# Mutating a minibinder against a Lentilactobacillus DUF2507 protein

The binder site on this target, a DUF2507 domain-containing protein from Lentilactobacillus, spans a helical face, the strands beside it and several adjoining loops. Aromatic side chains lie among acidic and basic ones across this surface. The binder is 67 residues long, and the mutations fall in its two helices.

Target sequence: MDNEAYTTIINDPHMADLLGQELIRDDLLPSILGSDNHDISYWAGKHLARNHRLATYDDLIAFFDQFKLGKLNLLKKSGQQLNWELSGPIVKNRLDLFDDPDFYLETGFIAQSCQYILNQVAEAEITKTNPAKGIVLISTYLGKDKPVDDQESDKMFTIAHSDTDQSEDLDSDH

Starting binder sequence: MTREELKERLKERAEEFLEEAERDYERTAQVAGEQFGRDTPKYEYFMRLPDKAIRFFERIIEALDEL

Co-folded model of the target and the binder:
């Protein structure tokens, strides 16, 4: 981590408590994994989701907020695709401070979580990164088939909802 | 824990992750094939992800077997 990134993080009230997380995510892991960092991180994100199984979109949004991954919004669900926006000061700072910040961990986590929530085989990709606005756009693609029942972790992760006021209305069944 | 017990536990853990990555390969191929078609650059991009994870765990297992 260079001195400019360090100084910016310790002086930002949204980032100061995340210095250790950023040292691991955006300095240590890229140095160990090299050019494979994003590819391995996508698998790692799916692996984390298998061990933190979430039931609803609200759970997923709350997980991202509480674990300081960013503000996650479901922008659109249509056909076999979901479009997500990842944003907020944490995302903006990571895009500003690091040369090639990894967001494939988040992308893999979203893919696997969507597979559980929707009971459809799911994959995802980053479709756009806007550093100036601090936005990462992620698309989730749904397969036609249902996933094979994966029994490696059958326990739900019960996340607390202190900061999430509403369910996403895009799939509401009023 | 003995050195041999630790080596065997690490190998078992790496084999579990390799199996997980191999299942991901099959699922990724299905979704990418359906969404993008198998003869496209986007399909090749998606297949790189599970392939890299498989190769990573295979190398760990090979290194442990040499100890």
């Amino acid at each position: 981590m260079d001195n400019e990134a360090y100084t910016t993080i310790i002086n930002d009230p949204h980032m100061a408590d995340l210095l250790g997380q950023e040292l691991i995510r955006d300095d240590l892991l890229p140095s160990i994994l090299g050019s494979d960092n994003h590819d391995i991180s996508y698998w790692a994100g799916k692996h984390l989701a298998r061990n933190h199984r979430l039931a609803t979109y609200d759970d997923l949004i709350a997980f991202f907020d509480q674990f300081k991954l960013g503000k996650l919004n479901l922008l659109k669900k249509s056909g076999q695709q979901l479009n997500w926006e990842l944003s907020g000061p944490i995302v903006k700072n990571r895009l500003d401070l690091f040369d090639d910040p990894d967001f494939y961990l988040e992308t893999g986590f979203i893919a696997q979580s969507c597979q559980y929530i929707l009971n459809q085989v799911a994959e995802a990709e980053i479709t756009k990164t806007n550093p100036a606005k601090g936005i990462v756009l992620i698309s989730t693609y749904l397969g036609k088939d249902k996933p094979v029942d994966d029994q490696e972790s059958d326990k739900m992760f019960t996340i607390a909802h202190s900061d999430t006021d509403q369910s996403e209305d895009l799939d509401s069944d009023h | 824990m003995t050195r041999e017990e630790l080596k065997e536990r690490l190998k078992e853990r790496a084999e579990e992750f390799l199996e997980e990555a191999e299942r991901d390969y099959e699922r990724t191929a299905q979704v990418a094939g359906e969404q993008f078609g198998r003869d496209t650059p986007k399909y090749e991009y998606f297949m790189r992800l599970p392939d890299k994870a498989i190769r990573f765990f295979e190398r760990i297992i090979e290194a442990l077997d040499e100890l």

All structures and changes in binding described here are computed, and none is confirmed by measurement. Each mutant is made from the running best and compared with it, beginning with the starting binder.

## 1. Position 28

The first mutant has tyrosine in place of Thr28, in binder helix 1. The starting binder cannot be placed reliably on the target, so the threonine's contacts are unknown. Predicted affinity is about level, and the mutation is not kept. Tyr28 rests against target Tyr42 and Glu123 and hydrogen-bonds to the Ala124 backbone, but these contacts bring no clear benefit.

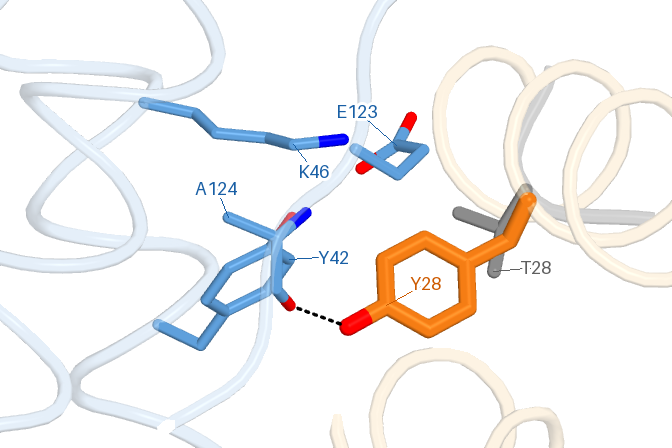
Tyrosine in place of Thr28, with the old side chain gray, the new one orange, and target Tyr42, Lys46, Glu123 and Ala124 blue. These views use one predicted model apiece and draw its polar contacts as dashes; some don't hold up in repeat predictions, and the text doesn't count them.

## 2. Positions 24, 52 and 57

This mutant has glutamate in place of Asp24 in helix 1, with arginine in place of Lys52 and methionine in place of Phe57 in helix 2. The original contacts are again unknown. The variant shows poorer predicted binding and is dropped. It also lacks a dependable placement, so contacts cannot explain the decline.

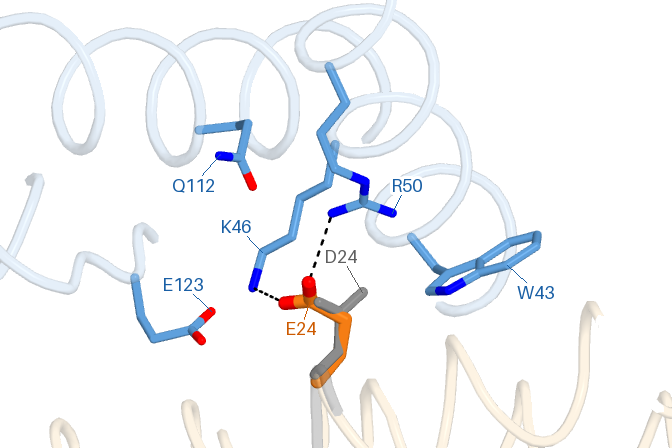
Glutamate in place of Asp24, with target Trp43, Lys46 and Arg50.

## 3. Position 35

Helix 1 receives histidine in place of Gln35, whose partners are likewise undefined. After this mutation, predicted affinity is far higher, and the mutant becomes the running best.

The binder now has a well-defined position. His35 lies against target Gln80 and Tyr141 and hydrogen-bonds to the backbones of Gln80 and Leu142. Its ring probably anchors this part of the helix by combining a flat packing surface with rigidly held hydrogen-bonding atoms.

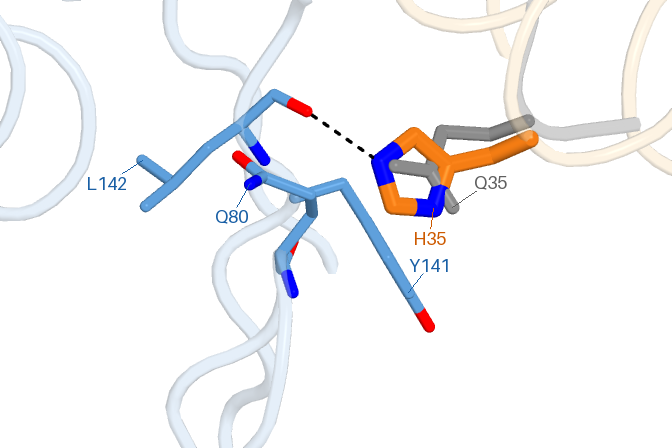
Histidine in place of Gln35, with target Gln80, Tyr141 and Leu142.

## 4. Positions 20, 30 and 35

Helix 1 takes isoleucine in place of Glu20, glutamate in place of Gln30 and lysine in place of His35. Glu20 touches target Trp43, hydrogen-bonds to His47 and forms a salt bridge with Arg50. Gln30 hydrogen-bonds to target Asp145, and His35 holds target Gln80, Tyr141 and Leu142.

Predicted affinity is sharply down, and the running best stands. No reliable complex emerges. Losing the histidine is a likely cause, though the other mutations may contribute.

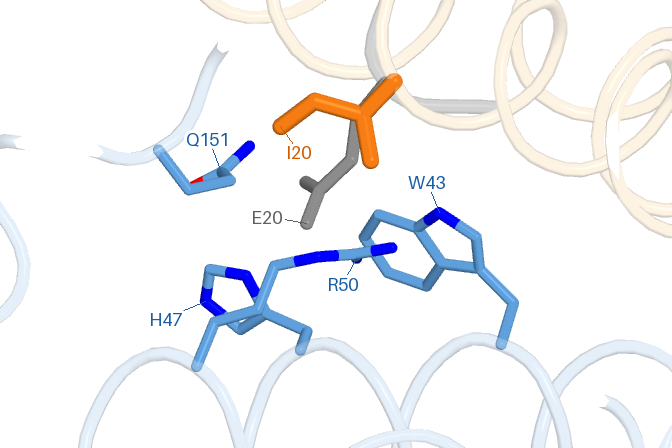
Isoleucine in place of Glu20, with target Trp43, His47 and Arg50.

## 5. Positions 27 and 48

The mutations are tyrosine in place of Arg27 (helix 1) and histidine in place of Arg48 (helix 2). Arg27 pairs with target Glu123 and hydrogen-bonds to Gln112, Gln115 and the Ala122 backbone, while lying near the positive Lys46 and Arg50. Arg48 forms a salt bridge with target Asp39.

The variant is predicted to bind more weakly and is set aside. Tyr27 meets target Val121, Pro147 and the Val148 backbone, His48 only grazes target Asp39, and binder Glu20 loses its packing. Giving up the bonds to target Asp39 and Gln115 may account for part of the cost.

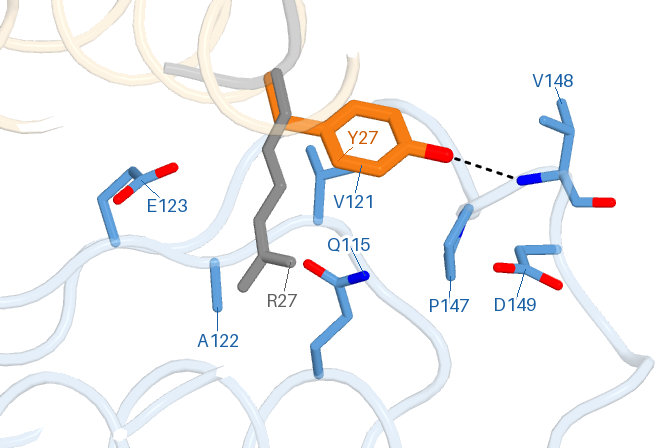
Tyrosine in place of Arg27, with target Gln115, Val121, Pro147 and Val148.

## 6. Position 13

Here helix 1 carries aspartate in place of Arg13, which only brushes target His47. With this change, computed affinity is lower, so arginine stays. Asp13 makes no lasting contact, and binder Glu20 no longer packs against target His47. The effect may be indirect, since the arginine's own contact explains little.

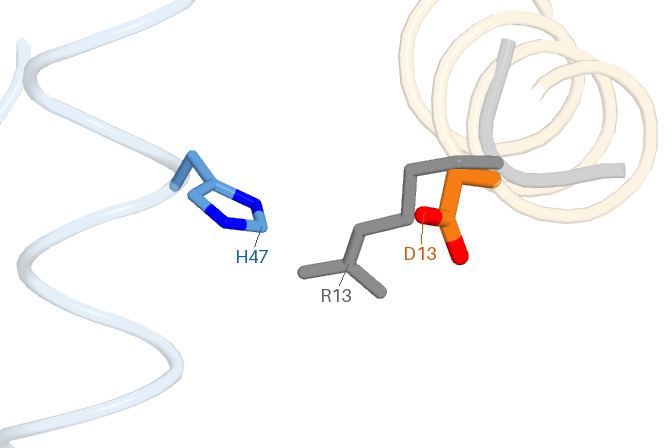
Aspartate in place of Arg13, with target His47.

## 7. Positions 20 and 34

This helix 1 mutant has arginine in place of Glu20 and aspartate in place of Glu34. Glu20 contacts target Trp43, His47 and Arg50, while Glu34 hydrogen-bonds to the backbone of target Lys144, near the acidic Asp145.

The affinity prediction is essentially flat, and neither mutation is kept. Arg20 sits near the like charge of target Arg50 but pairs with Glu152, and Asp34 retains the backbone bond. Binder Asp24 gains a salt bridge with target Lys46. Gains and losses plausibly cancel.

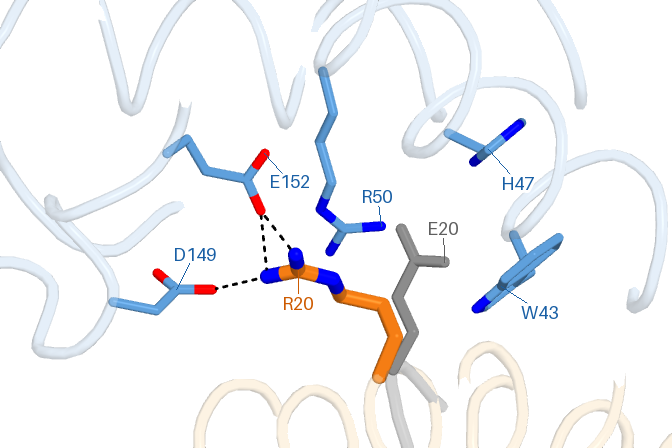
Arginine in place of Glu20, with target Trp43, His47, Arg50 and Glu152.

## 8. Positions 23, 31 and 34

Helix 1 gets phenylalanine in place of Arg23, aspartate in place of Val31 and phenylalanine in place of Glu34. Arg23 has no steady partner on the target, Val31 nestles among target Val121, Ala122, Glu123 and Tyr141, and Glu34 holds target Lys144.

The variant shows much poorer predicted binding and is discarded. Its placement is uncertain. Forcing a carboxylate into the valine's snug site beside target Glu123 is probably costly, although that mutation is not tested alone.

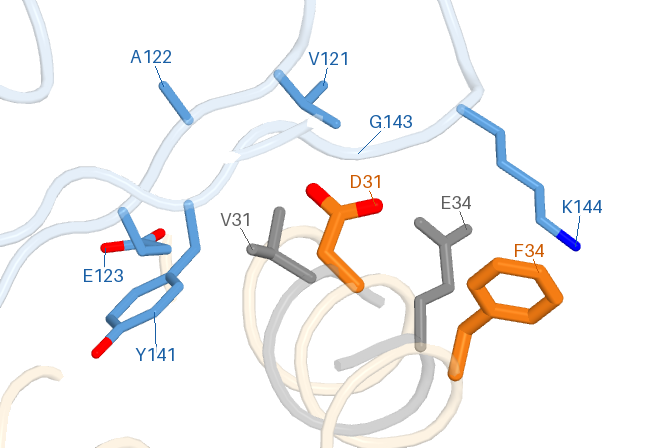
Aspartate in place of Val31 and phenylalanine in place of Glu34, laid onto the earlier design's pose, with target Val121, Glu123, Tyr141 and Lys144.

## 9. Position 21

The mutation is methionine in place of Ala21, a helix 1 residue in light contact with target Trp43. Afterward, modelled affinity is lower, and alanine stays. Met21 does pack against the tryptophan, while binder Arg27 trades contacts with target Lys46 and Gln112 for Val121. The added bulk may nudge the helix out of its preferred fit.

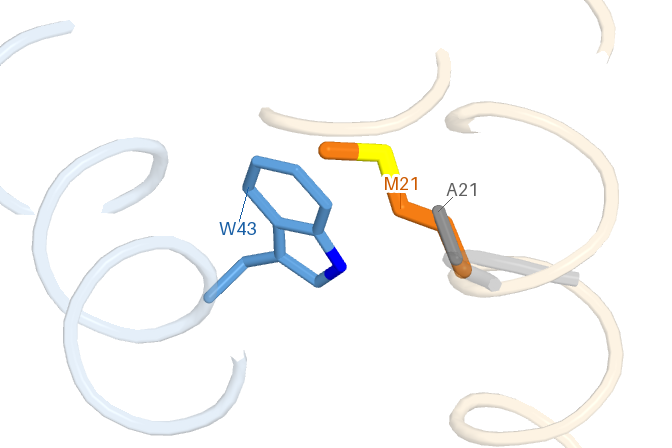
Methionine in place of Ala21, with target Trp43.

## 10. Positions 28 and 30

Tyrosine in place of Thr28 returns, now with glutamate in place of Gln30. In the running best, these helix 1 residues hydrogen-bond to target Glu123 and Asp145, respectively. Predicted affinity goes down, and the pair is dropped.

Tyr28 again reaches target Tyr42 and Ala124, but lacks the threonine's hydrogen bonds to Glu123. Binder Arg27 loses its bonds to target Gln112 and Gln115, and Glu30 brings a negative charge close to target Asp145. Both crowding and repulsion could contribute.

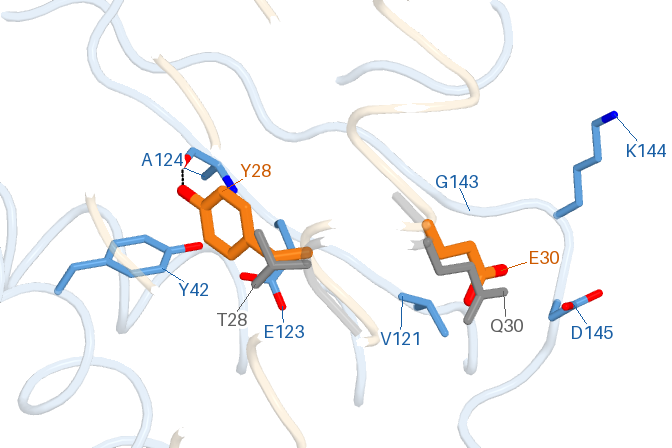
Tyrosine in place of Thr28 and glutamate in place of Gln30, with target Tyr42, Glu123, Ala124 and Asp145.

## 11. Positions 27, 46 and 57

This mutant has glycine in place of Arg27 in helix 1, plus alanine in place of Phe46 and tyrosine in place of Phe57 in helix 2. Arg27 bonds to target residues including Gln115 and Glu123. Phe46 covers target Glu123, Ala124, Glu125 and Tyr141, and Phe57 leans on target Trp43.

The variant is predicted to bind far more weakly and is not kept. It has no trustworthy placement. Glycine may destabilize the helix and alanine removes a broad packing surface, but their effects cannot be separated from the tyrosine's.

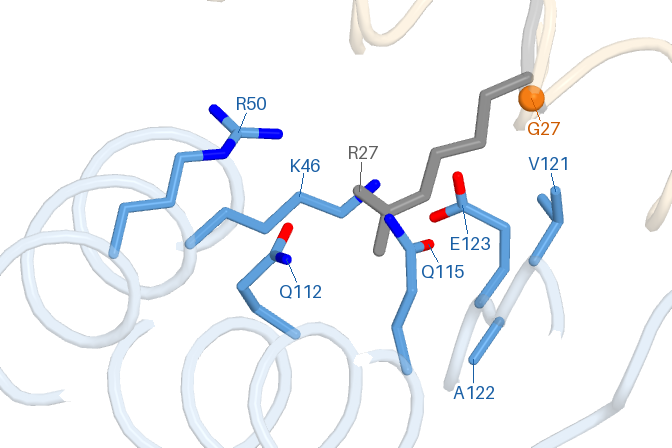
Glycine in place of Arg27, with target Lys46, Gln112, Gln115 and Glu123.

## 12. Positions 30, 35 and 49

Helix 1 takes lysine in place of Gln30 and glycine in place of His35, and helix 2 takes glutamate in place of Leu49. On the target, Gln30 contacts Asp145; His35 contacts Gln80, Tyr141 and Leu142; and Leu49 contacts Asp39 and Tyr42.

After these mutations, expected affinity is far lower, and the running best is unchanged. The complex is no longer well defined. Likely causes are the missing histidine ring and a new negative charge beside target Asp39.

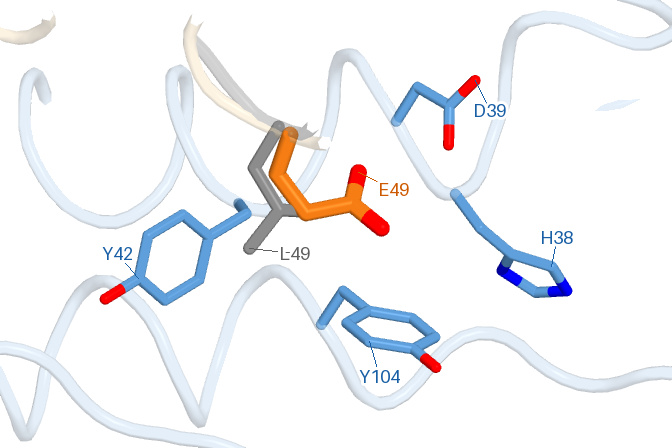
Glutamate in place of Leu49, with target His38, Asp39, Tyr42 and Tyr104.

## 13. Positions 20, 34 and 36

The mutations, all in helix 1, are phenylalanine in place of Glu20, tyrosine in place of Glu34 and isoleucine in place of Phe36. Glu20 bonds to target His47 and Arg50, Glu34 bonds to target Lys144, and Phe36 lies against target Tyr141.

Predicted affinity falls, and the mutant is dropped. Phe20 touches target Trp43 and Tyr34 touches target Gln80 and Lys144, but neither keeps the polar bonds. Ile36 has no persistent contact, and binder Arg27 and Thr28 lose hydrogen bonds to the target strand. The new packing seemingly fails to repay these losses.

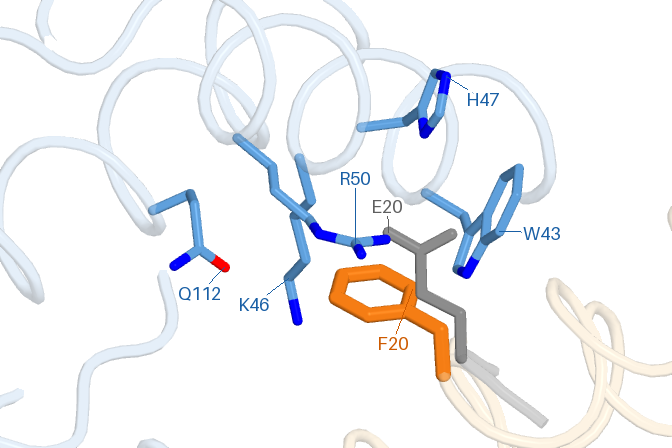
Phenylalanine in place of Glu20, with target Trp43, His47 and Arg50.

## 14. Positions 28 and 36

Helix 1 has isoleucine in place of Thr28 and leucine in place of Phe36. The original residues contact target Glu123 and Tyr141, respectively. This variant shows far weaker computed binding and is set aside. It cannot be positioned with confidence. Isoleucine may be too bulky beside the strand, and leucine may substitute poorly for a flat aromatic ring.

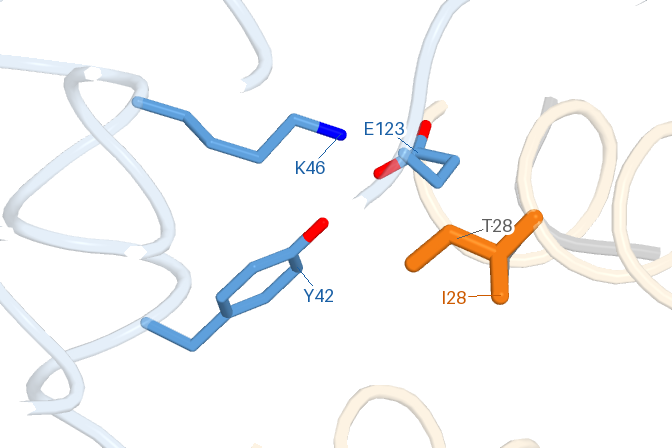
Isoleucine in place of Thr28, with target Tyr42, Lys46 and Glu123.

## 15. Positions 27 and 56

This mutant has glutamate in place of Arg27 (helix 1) and leucine in place of Phe56 (helix 2). Arg27 makes its polar network close to target Lys46 and Arg50, and Phe56 touches target Leu33 and Ile40. After the two mutations, predicted affinity is higher, and both enter the running best.

Glu27 hydrogen-bonds to target Gln115 and rests on Val121, while Leu56 keeps the contact with target Ile40. Relief of positive-charge repulsion may outweigh the lost salt bridge to target Glu123, though the leucine could share the credit.

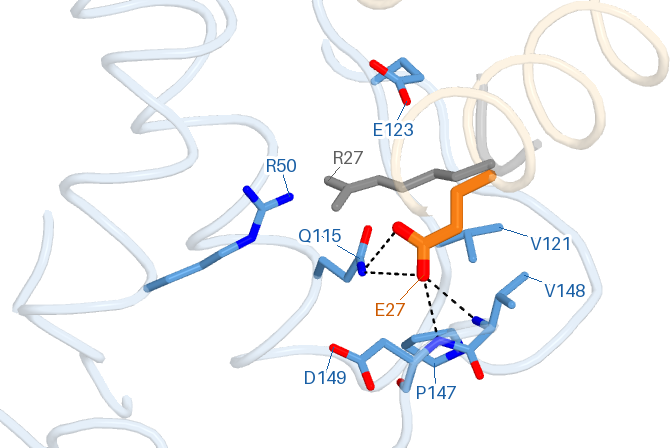
Glutamate in place of Arg27, with target Arg50, Gln115, Val121 and Glu123.

## 16. Positions 28, 48 and 49

Helix 1 gets alanine in place of Thr28, and helix 2 gets lysine in place of Arg48 and methionine in place of Leu49. Thr28 hydrogen-bonds to target Glu123, Arg48 pairs with target Asp39, and Leu49 lies against target Asp39 and Tyr42. Predicted affinity is sharply up, making this the running best.

Ala28 keeps the backbone hydrogen bond and packing with target Glu123, so the threonine hydroxyl appears dispensable. Lys48 retains the salt bridge and adds packing, Met49 also reaches target Tyr104, and binder Tyr45 gains contact with target Glu125. Together the mutations may seat the helices more closely.

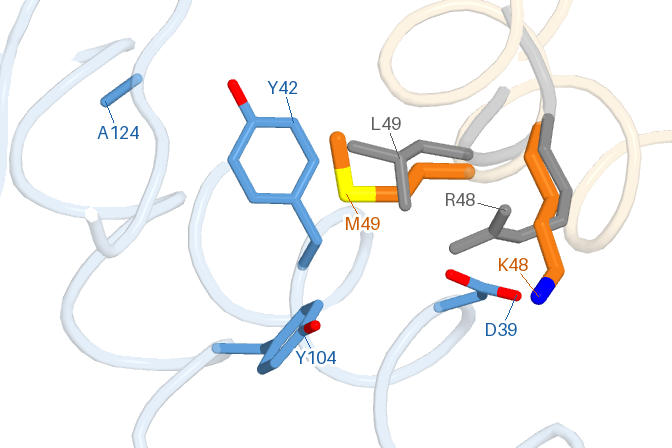
Methionine in place of Leu49 and lysine in place of Arg48, with target Asp39, Tyr42 and Tyr104.

## 17. Positions 17 and 45

The mutations are asparagine in place of Phe17 (helix 1) and phenylalanine in place of Tyr45 (helix 2). Phe17 touches target Trp43 and His47, and Tyr45 touches target Glu125. The variant shows roughly unchanged predicted binding and is not adopted. Asn17 keeps only target Trp43, while Phe45 adds target Tyr104, so one change may offset the other.

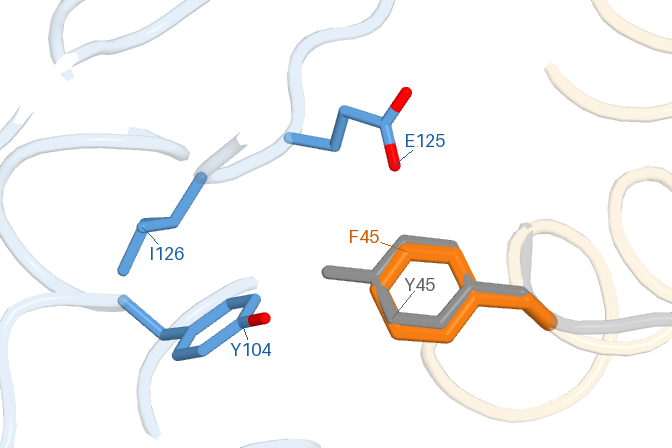
Phenylalanine in place of Tyr45, with target Tyr104, Glu125 and Ile126.

## 18. Position 52

Helix 2 has isoleucine in place of Lys52, which lies against target Asp36 and Asp39 and forms a salt bridge with the former. After this mutation, predicted affinity is lower, so lysine stays. Ile52 touches both aspartates and target Ile40, but cannot make the salt bridge. This acidic patch probably gains more from a positive charge than from extra nonpolar contact.

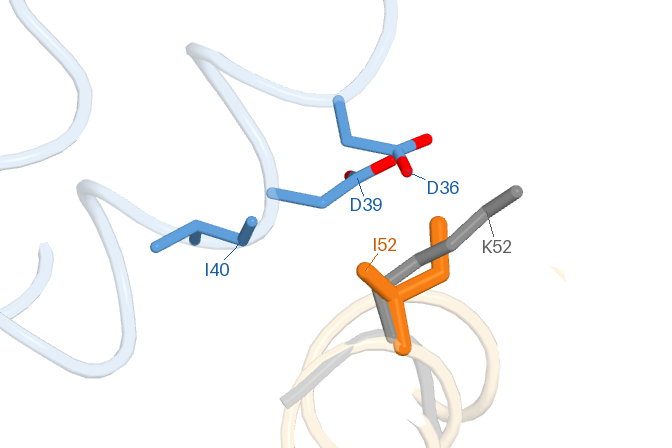
Isoleucine in place of Lys52, with target Asp36, Asp39 and Ile40.

## The overall best design

Mutant 16 is the overall best, with a confidently modelled interface and far stronger predicted binding than the start. Its new residues are Glu27, Ala28, His35, Lys48, Met49 and Leu56.

Final binder sequence: MTREELKERLKERAEEFLEEAERDYEEAAQVAGEHFGRDTPKYEYFMKMPDKAIRLFERIIEALDEL

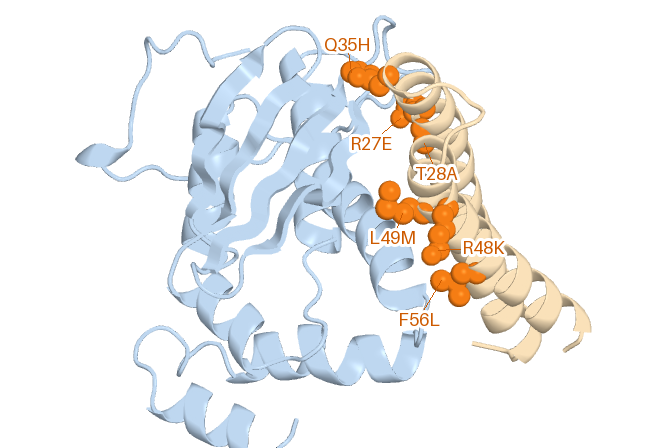
The whole final complex, with the target pale blue, the binder pale orange and side chains that differ from the start as orange spheres.

## What this target wants from a binder

Along the target's strands, the predictions favor histidine at binder position 35, the only mutation to give a large gain alone. Nearby they favor a small residue at 28, a compact nonpolar one at 31, and aromatic rings at 36 and 46 against target Tyr141, although this evidence comes mainly from combined mutations.

On the helical face, the favored design matches charges. Binder Glu20 and Asp24 pair with target Arg50, binder Glu27 hydrogen-bonds to target Gln115, and binder Lys48 and Lys52 pair with target Asp39 and Asp36. Binder Lys42 does the same with target Glu125 on the strand. Nonpolar side chains complete the interface: a flexible methionine at 49 reaches target Tyr42 and Tyr104, leucine at 56 meets target Ile40, and binder Phe17, Ala53 and Phe57 pack around target Trp43.

The predictions disfavor added bulk at 21 and loss of the positive side chain at 13 or 52. Less certainly, they also argue against enlarging position 28, placing acids at 30, 31 or 49 beside the target's own acids, and trading polar bonds for aromatic packing at 20 and 34.